The target was a bacterial protein of the PadR family of transcription regulators. Its binding site was a mostly helical surface, mixing hydrophobic side chains with histidines and charged residues and extending to the C-terminal tail.

Target sequence: MEHQELLSGFIRPHVLHHAAEGNLYGNWMIEELAHHGYRISPGTLYPMLHAMERKGYLTSRVERAGRSQRRIYRATPYGMEALTMAREKIRELFHEVAPEDRGA

The starting design was a 74-residue minibinder: MSVEEYIRRMRRLVEEARRNPPGRPEALREFREVLREALRVLARAKPSMDESAYFFPGFQLYSLYEEAKELARQ

Predicted complex (target, then binder):
Amino acid sequence: MEHQELLSGFIRPHVLHHAAEGNLYGNWMIEELAHHGYRISPGTLYPMLHAMERKGYLTSRVERAGRSQRRIYRATPYGMEALTMAREKIRELFHEVAPEDRGA
Amino acid sequence: MSVEEYIRRMRRLVEEARRNPPGRPEALREFREVLREALRVLARAKPSMDESAYFFPGFQLYSLYEEAKELARQ
Repeated sequence: MEHQELLSGFIRPHVLHHAAEGNLYGNWMIEELAHHGYRISPGTLYPMLHAMERKGYLTSRVERAGRSQRRIYRATPYGMEALTMAREKIRELFHEVAPEDRGA
Repeated sequence: MSVEEYIRRMRRLVEEARRNPPGRPEALREFREVLREALRVLARAKPSMDESAYFFPGFQLYSLYEEAKELARQ
């Protein structure tokens, strides 16, 4: 199945979720995951972002940010299609496991 | 109990199932019951959640369910 690696965990779909809104920075994503109780190191996240860009899910550009430069990522059209598929997996989960015992 | 608490419990059950093949069927039965409750809580809260607060635990639950299904095949 296409996108198998993307769908095998929760971090990559969550990255796509935010990159679809635009303005995804690596440092911001680390803080966002920490707010959800997940700590991820830059040494783990940045290679993941690079791999997602190489696979065509993300595109990036360098932006001047005050005294330095930083890279922003955005979802590509291919990434948007993958995100739609990832969201559908949640819907499928509800259908497979939702309580239907008493005609629900 | 919050969805996050359910997720932590489910993660422990998957690890227990992985570590202990004789006890795996019982751990996975409990896992499925906890998953059903987690989904009910998530579904009831959805009208008042933003998309980020809904999809993040949704992706976590999906990932855990896939792990449990793989263990059930072993």

All structures and outcomes here were computed rather than measured, and real binding may differ. Each mutation was made on the current lead, the best design up to that point.

## Design 1: Phe59Trp

Versus the starting design, changing phenylalanine 59 to tryptophan gave about equal predicted binding. In the binder's third helix, Phe59 lay against the target's Phe10, Pro13, Ala86 and Ile90. Tryptophan also reached Leu7, His14 and Lys89 and hydrogen-bonded to the Gly9 backbone, but this brought no net benefit and it was not kept.

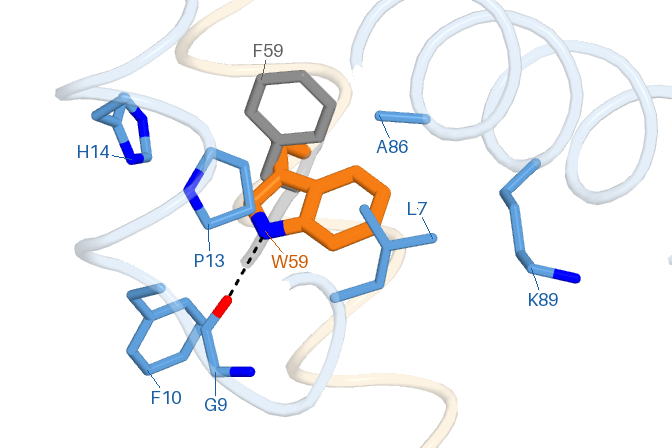
Phe59Trp near target Gly9, Phe10 and Pro13, with the old side chain gray, the new one orange and target residues blue. Only one of the repeated predictions is pictured each time, with dashes for its possible hydrogen bonds; a bond that most other predictions lack is treated as absent in the text.

## Design 2: Phe59Met

As a result of mutating phenylalanine 59 to methionine, predicted affinity improved. Methionine touched the same target residues, so the contacts alone did not explain the gain, though its flexible chain may have fitted this hydrophobic patch more comfortably. This design became the current lead.

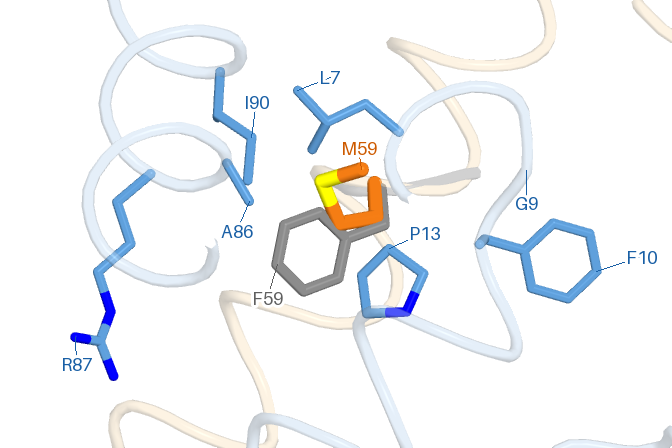
Phe59Met among target Phe10, Pro13, Ala86 and Ile90.

## Design 3: Met59Leu

Modelled binding dropped when methionine 59 was changed to leucine. Leucine held on to the target's Pro13 and Ile90 but lost Phe10 and Ala86, suggesting that a shorter, branched chain could not span the patch. Met59 stayed.

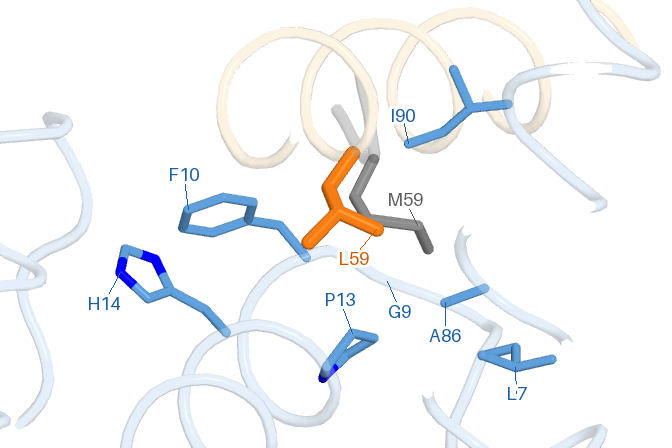
Met59Leu among target Phe10, Pro13, Ala86 and Ile90.

## Design 4: Phe56Trp

Compared with the current lead, phenylalanine 56 to tryptophan was predicted to bind about equally well. This third-helix ring sat against the target's Phe10, His14, His36 and Tyr38. Tryptophan added Ile11, Leu33 and a hydrogen bond to His36, while the binder's Gln60 stopped packing against target Tyr38. The larger ring was tolerated but not adopted.

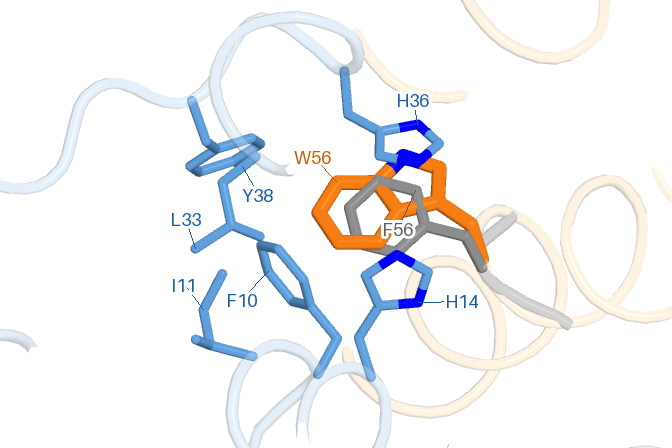
Phe56Trp beside target Phe10, His14, His36 and Tyr38.

## Design 5: Glu51Pro

Mutating glutamate 51 to proline cost a great deal of predicted affinity. From a binder loop, Glu51 had touched the target's His17 and formed a salt bridge with its Arg87. The variant could not be placed reliably, perhaps because proline removed the charge and constrained the loop.

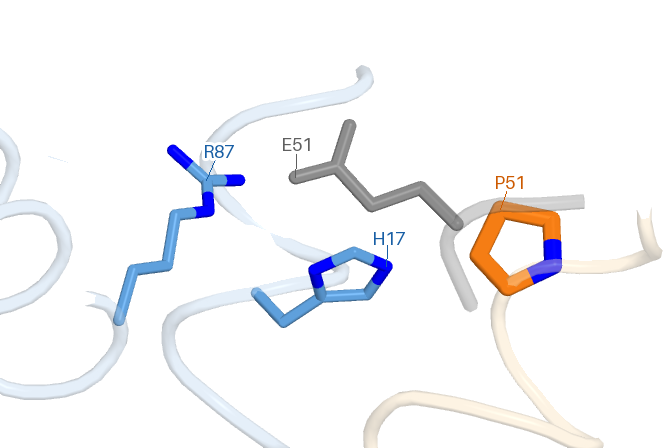
Glu51Pro, overlaid on the earlier pose, near target His17 and Arg87.

## Design 6: Gly58Ala

Computed binding rose with the change of glycine 58 to alanine. Glycine had only grazed the target's Ile90, whereas alanine's methyl group rested against it and may also have steadied the third helix. Although binder Leu42 and Met59 lost contact with target Phe94 and Ala86, respectively, this became the current lead.

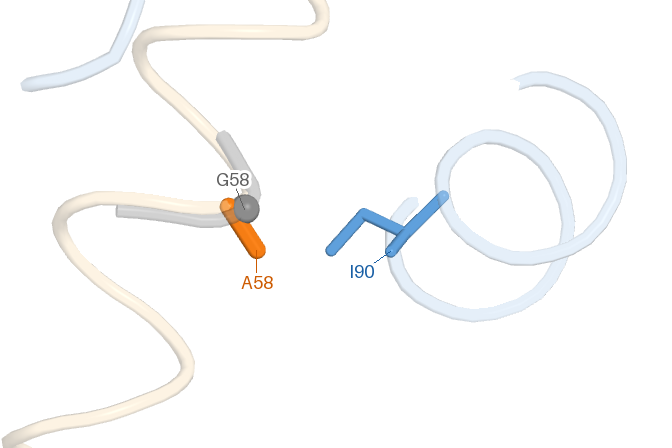
Gly58Ala beside target Ile90.

## Design 7: Leu61Lys

Against the current lead, leucine 61 to lysine was predicted to bind far worse. Leu61 had only brushed the target's Leu93, so its contacts did little to explain why no dependable complex emerged. It may have supported the binder's own core, where a charge would be costly.

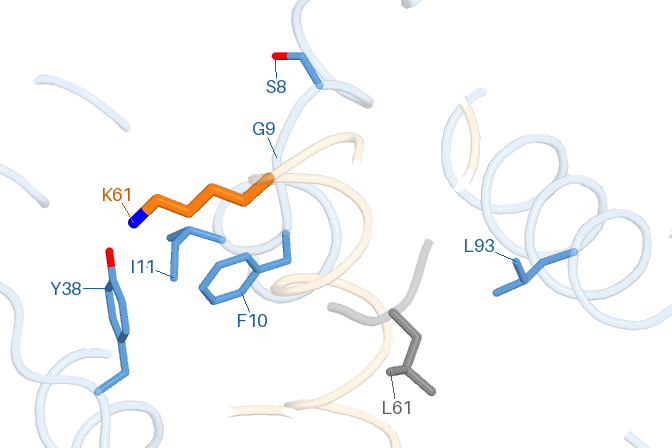
Leu61Lys, overlaid on the earlier pose, with target Phe10, Tyr38 and Leu93.

## Design 8: Gln60Glu

Predicted affinity was lost on changing glutamine 60 to glutamate. This third-helix residue kept its contact with the target's Phe10 and gained a hydrogen bond to Tyr38, while the binder's Phe56 traded target Phe10 for His18. Partly burying a charge among aromatic rings may have outweighed the new bond.

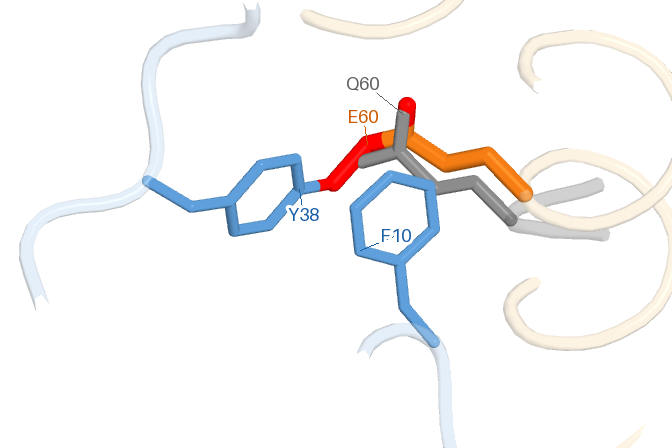
Gln60Glu beside target Phe10 and Tyr38.

## Design 9: Phe55Trp

Expected binding fell when phenylalanine 55 was mutated to tryptophan. Early in the third helix, Phe55 nestled among the target's Pro13, His17, Leu83, Ala86 and Ile90. Tryptophan picked up Arg87 but gave up Pro13 and Leu83, as though too bulky to settle into the same hydrophobic space.

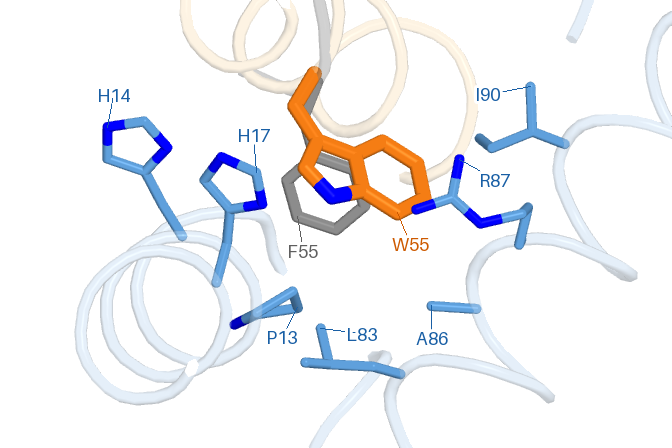
Phe55Trp among target Pro13, His17, Leu83 and Arg87.

## Design 10: Tyr65His

Versus the current lead, tyrosine 65 to histidine bound about equally well in the prediction. Histidine lost the hydrogen bond to the target's Glu96 but lay against that residue, Leu93 and Val97. Covering this surface seemed to matter more than the bond. Tyr65 was retained.

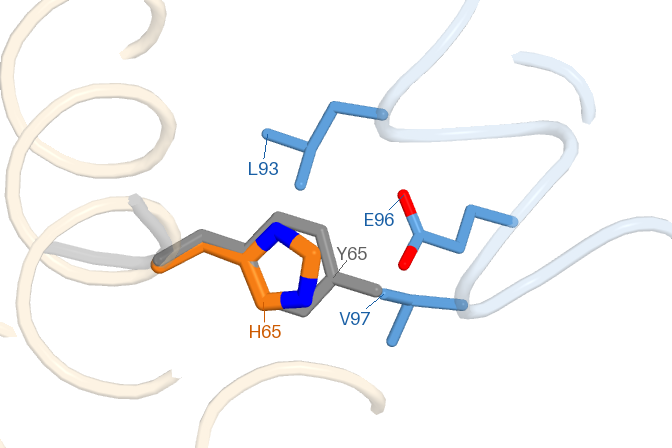
Tyr65His beside target Leu93, Glu96 and Val97.

## Design 11: Leu39Pro

As a result of changing leucine 39 to proline, much of the predicted affinity was lost. Leu39 had joined the binder's second helix to the target's Leu93, Phe94, Val97 and Ala98. The variant had no trustworthy placement, probably because proline disrupted both the helix and this hydrophobic packing.

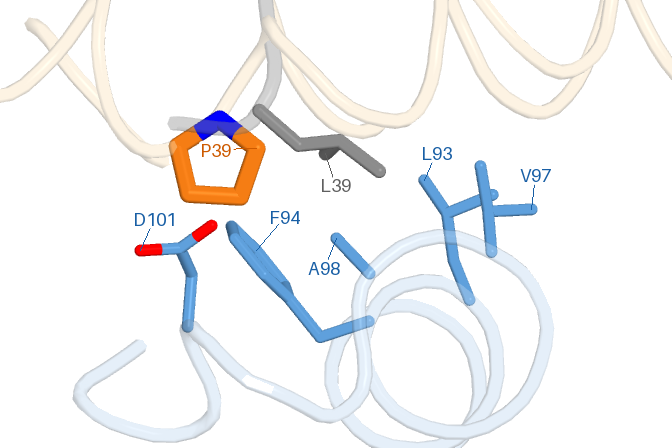
Leu39Pro, overlaid on the earlier pose, near target Leu93, Phe94 and Val97.

## Design 12: Ala43Phe

Modelled binding declined with alanine 43 changed to phenylalanine. Both side chains reached from the second helix to the target's Phe94, but the ring extended to Asp101 and Arg102 as well. Those charged tail residues may have been poor partners for a large hydrophobic group.

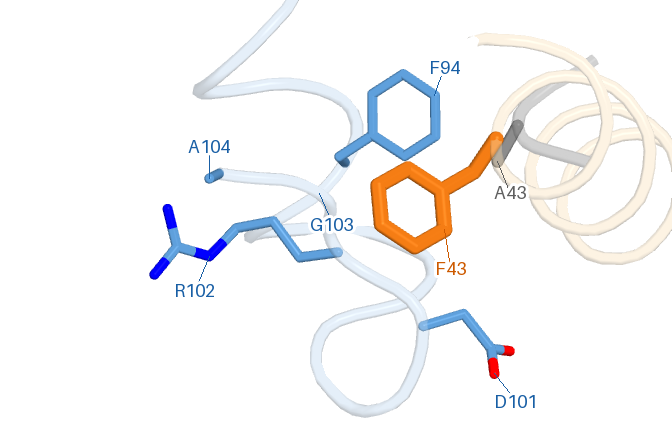
Ala43Phe beside target Phe94, Asp101 and Arg102.

## Design 13: Arg11Glu

Relative to the current lead, arginine 11 to glutamate was expected to bind about as well. Arg11, in the first helix, only skimmed the target's Phe10, and glutamate made no lasting contact. That peripheral location probably explained why reversing the charge mattered little. The lead was unchanged.

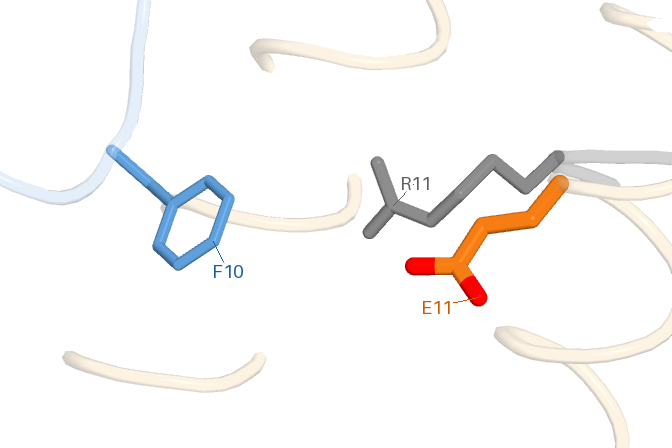
Arg11Glu with target Phe10.

## Design 14: Phe56Leu

Mutating phenylalanine 56 to leucine lowered predicted affinity. Leucine still met the target's Phe10, His14 and His36, and even added His17. Since tryptophan had been tolerated here, these aromatic neighbours appeared to prefer a broad, flat ring.

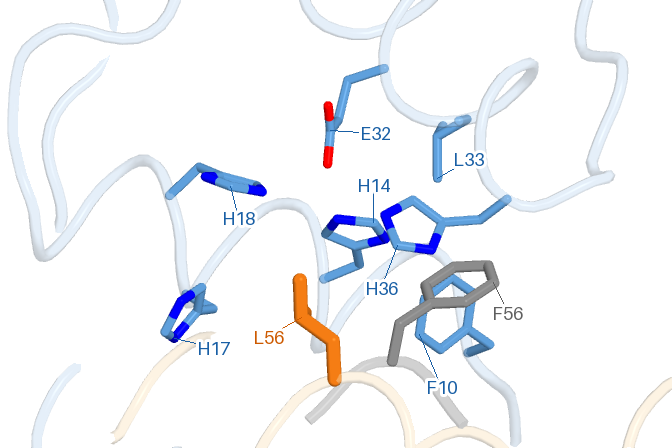
Phe56Leu among target Phe10, His14, His17 and His36.

## Design 15: Tyr62Trp

Computed binding dropped on changing tyrosine 62 to tryptophan. In the third helix, Tyr62 leaned on the target's Lys89, and tryptophan additionally reached Leu7 and Leu93. The wider contacts offered no clear reason for the decline.

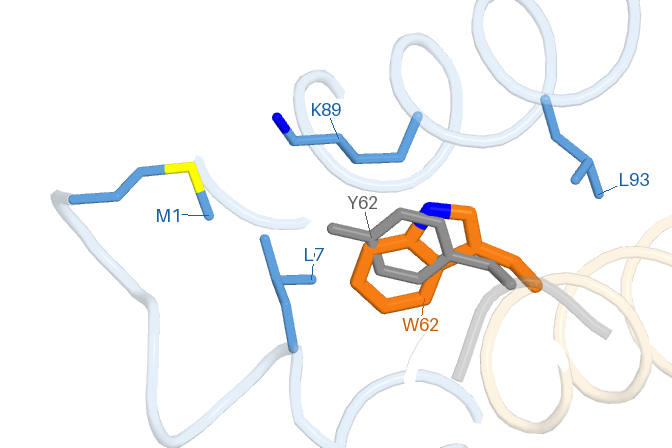
Tyr62Trp near target Leu7, Lys89 and Leu93.

## Design 16: Met59Arg

Versus the current lead, methionine 59 to arginine was predicted to bind far worse. Methionine had been tucked against the target's Phe10, Pro13 and Ile90, and arginine yielded no convincing bound arrangement. This nonpolar patch presumably had nothing to offset a buried charge.

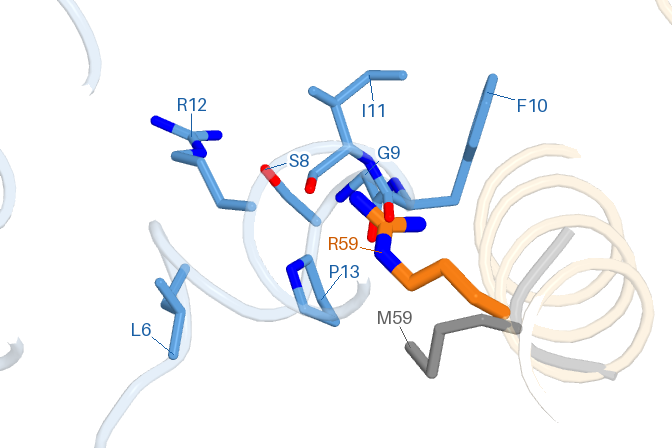
Met59Arg, overlaid on the earlier pose, near target Phe10, Arg12 and Pro13.

## Design 17: Tyr54Leu

A large loss of predicted affinity followed the change of tyrosine 54 to leucine. Tyr54 had lightly touched the target's Ile90, Phe94 and Ala104, while leucine made no persistent contact. Binder Arg32 also lost its hydrogen bond to the target's Glu96 backbone, and binder Arg40 shifted from target Asp101 to Pro99. The third-helix tyrosine may therefore have helped position the second helix.

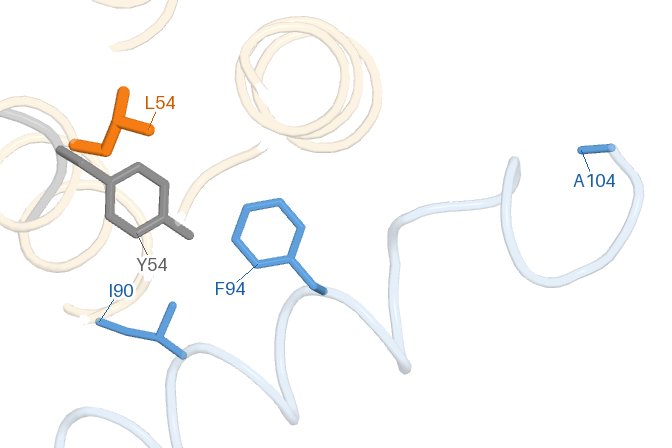
Tyr54Leu near target Ile90, Phe94 and Ala104.

## Design 18: Asp50His

Modelled binding rose when aspartate 50 was changed to histidine. This loop position went from no stable contact to glancing ones with the target's His17, Glu21 and Arg87. Nearby, binder Pro47 gained target Gly103 and Ala104, and binder Met49 gained Arg87, so the benefit may have come from reseating the loop. This became the current lead.

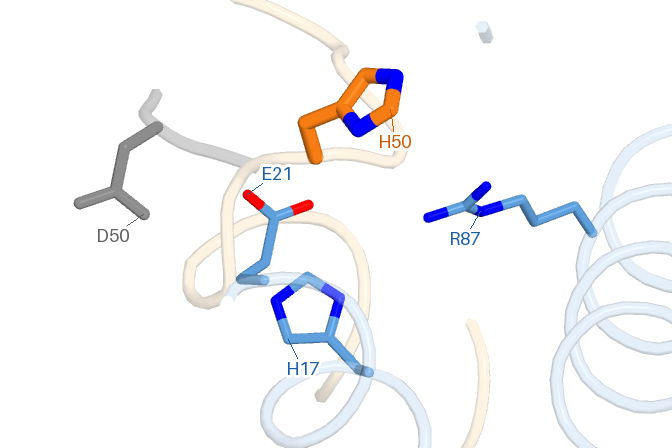
Asp50His, with the old binder overlaid on the new pose, near target His17, Glu21 and Arg87.

## Design 19: Arg40Tyr

Compared with the current lead, arginine 40 to tyrosine was expected to bind far worse. From the second helix, Arg40 had rested against the target's oppositely charged Asp101. Tyrosine found no steady partner, and binder Ala43 and Pro47 lost their contacts with the target's tail, suggesting that arginine had helped hold it in place.

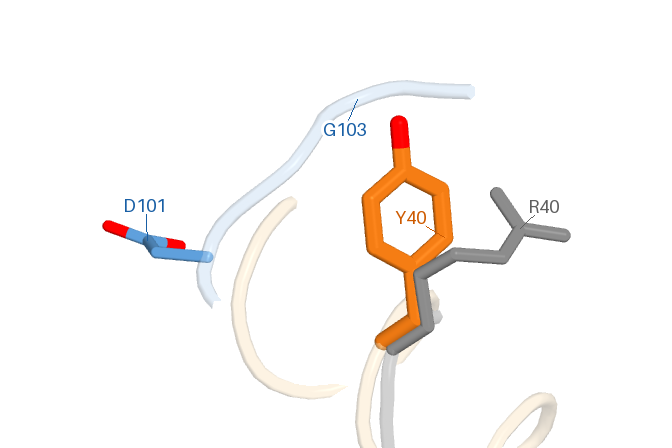
Arg40Tyr near target Asp101 and Gly103.

## What the target wanted

The best overall was design 18, which carried Met59, Ala58 and His50 and was predicted to bind far better than the start.

Final sequence: MSVEEYIRRMRRLVEEARRNPPGRPEALREFREVLREALRVLARAKPSMHESAYFFPAMQLYSLYEEAKELARQ

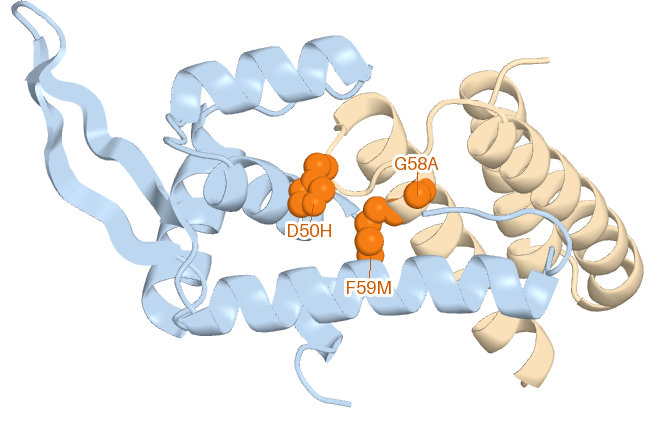
The final complex, with the target pale blue, the binder pale orange and side chains that differ from the start as orange spheres.

The predictions favored a hydrophobic face on the binder's third helix, set against the target's Phe10, Pro13 and Ile90. That meant phenylalanine at binder position 55, an aromatic ring at 56, alanine at 58 and flexible methionine at 59. Around them, the binder did best with Tyr54, neutral Gln60, Leu61 and Tyr62, while position 65 accepted tyrosine or histidine. Its second helix called for Leu39 against target Leu93, Phe94 and Val97, a small residue at 43 and Arg40 facing target Asp101, followed by His50 and Glu51 in the loop.

The predictions argued against prolines at binder positions 39 and 51, the charges tried at 59, 60 and 61, and extra bulk at 43, 55 and 62. Touching more of the target was no guarantee of better predicted binding, and residues that hardly met it, such as the binder's Tyr54 and Leu61, could still be costly to replace.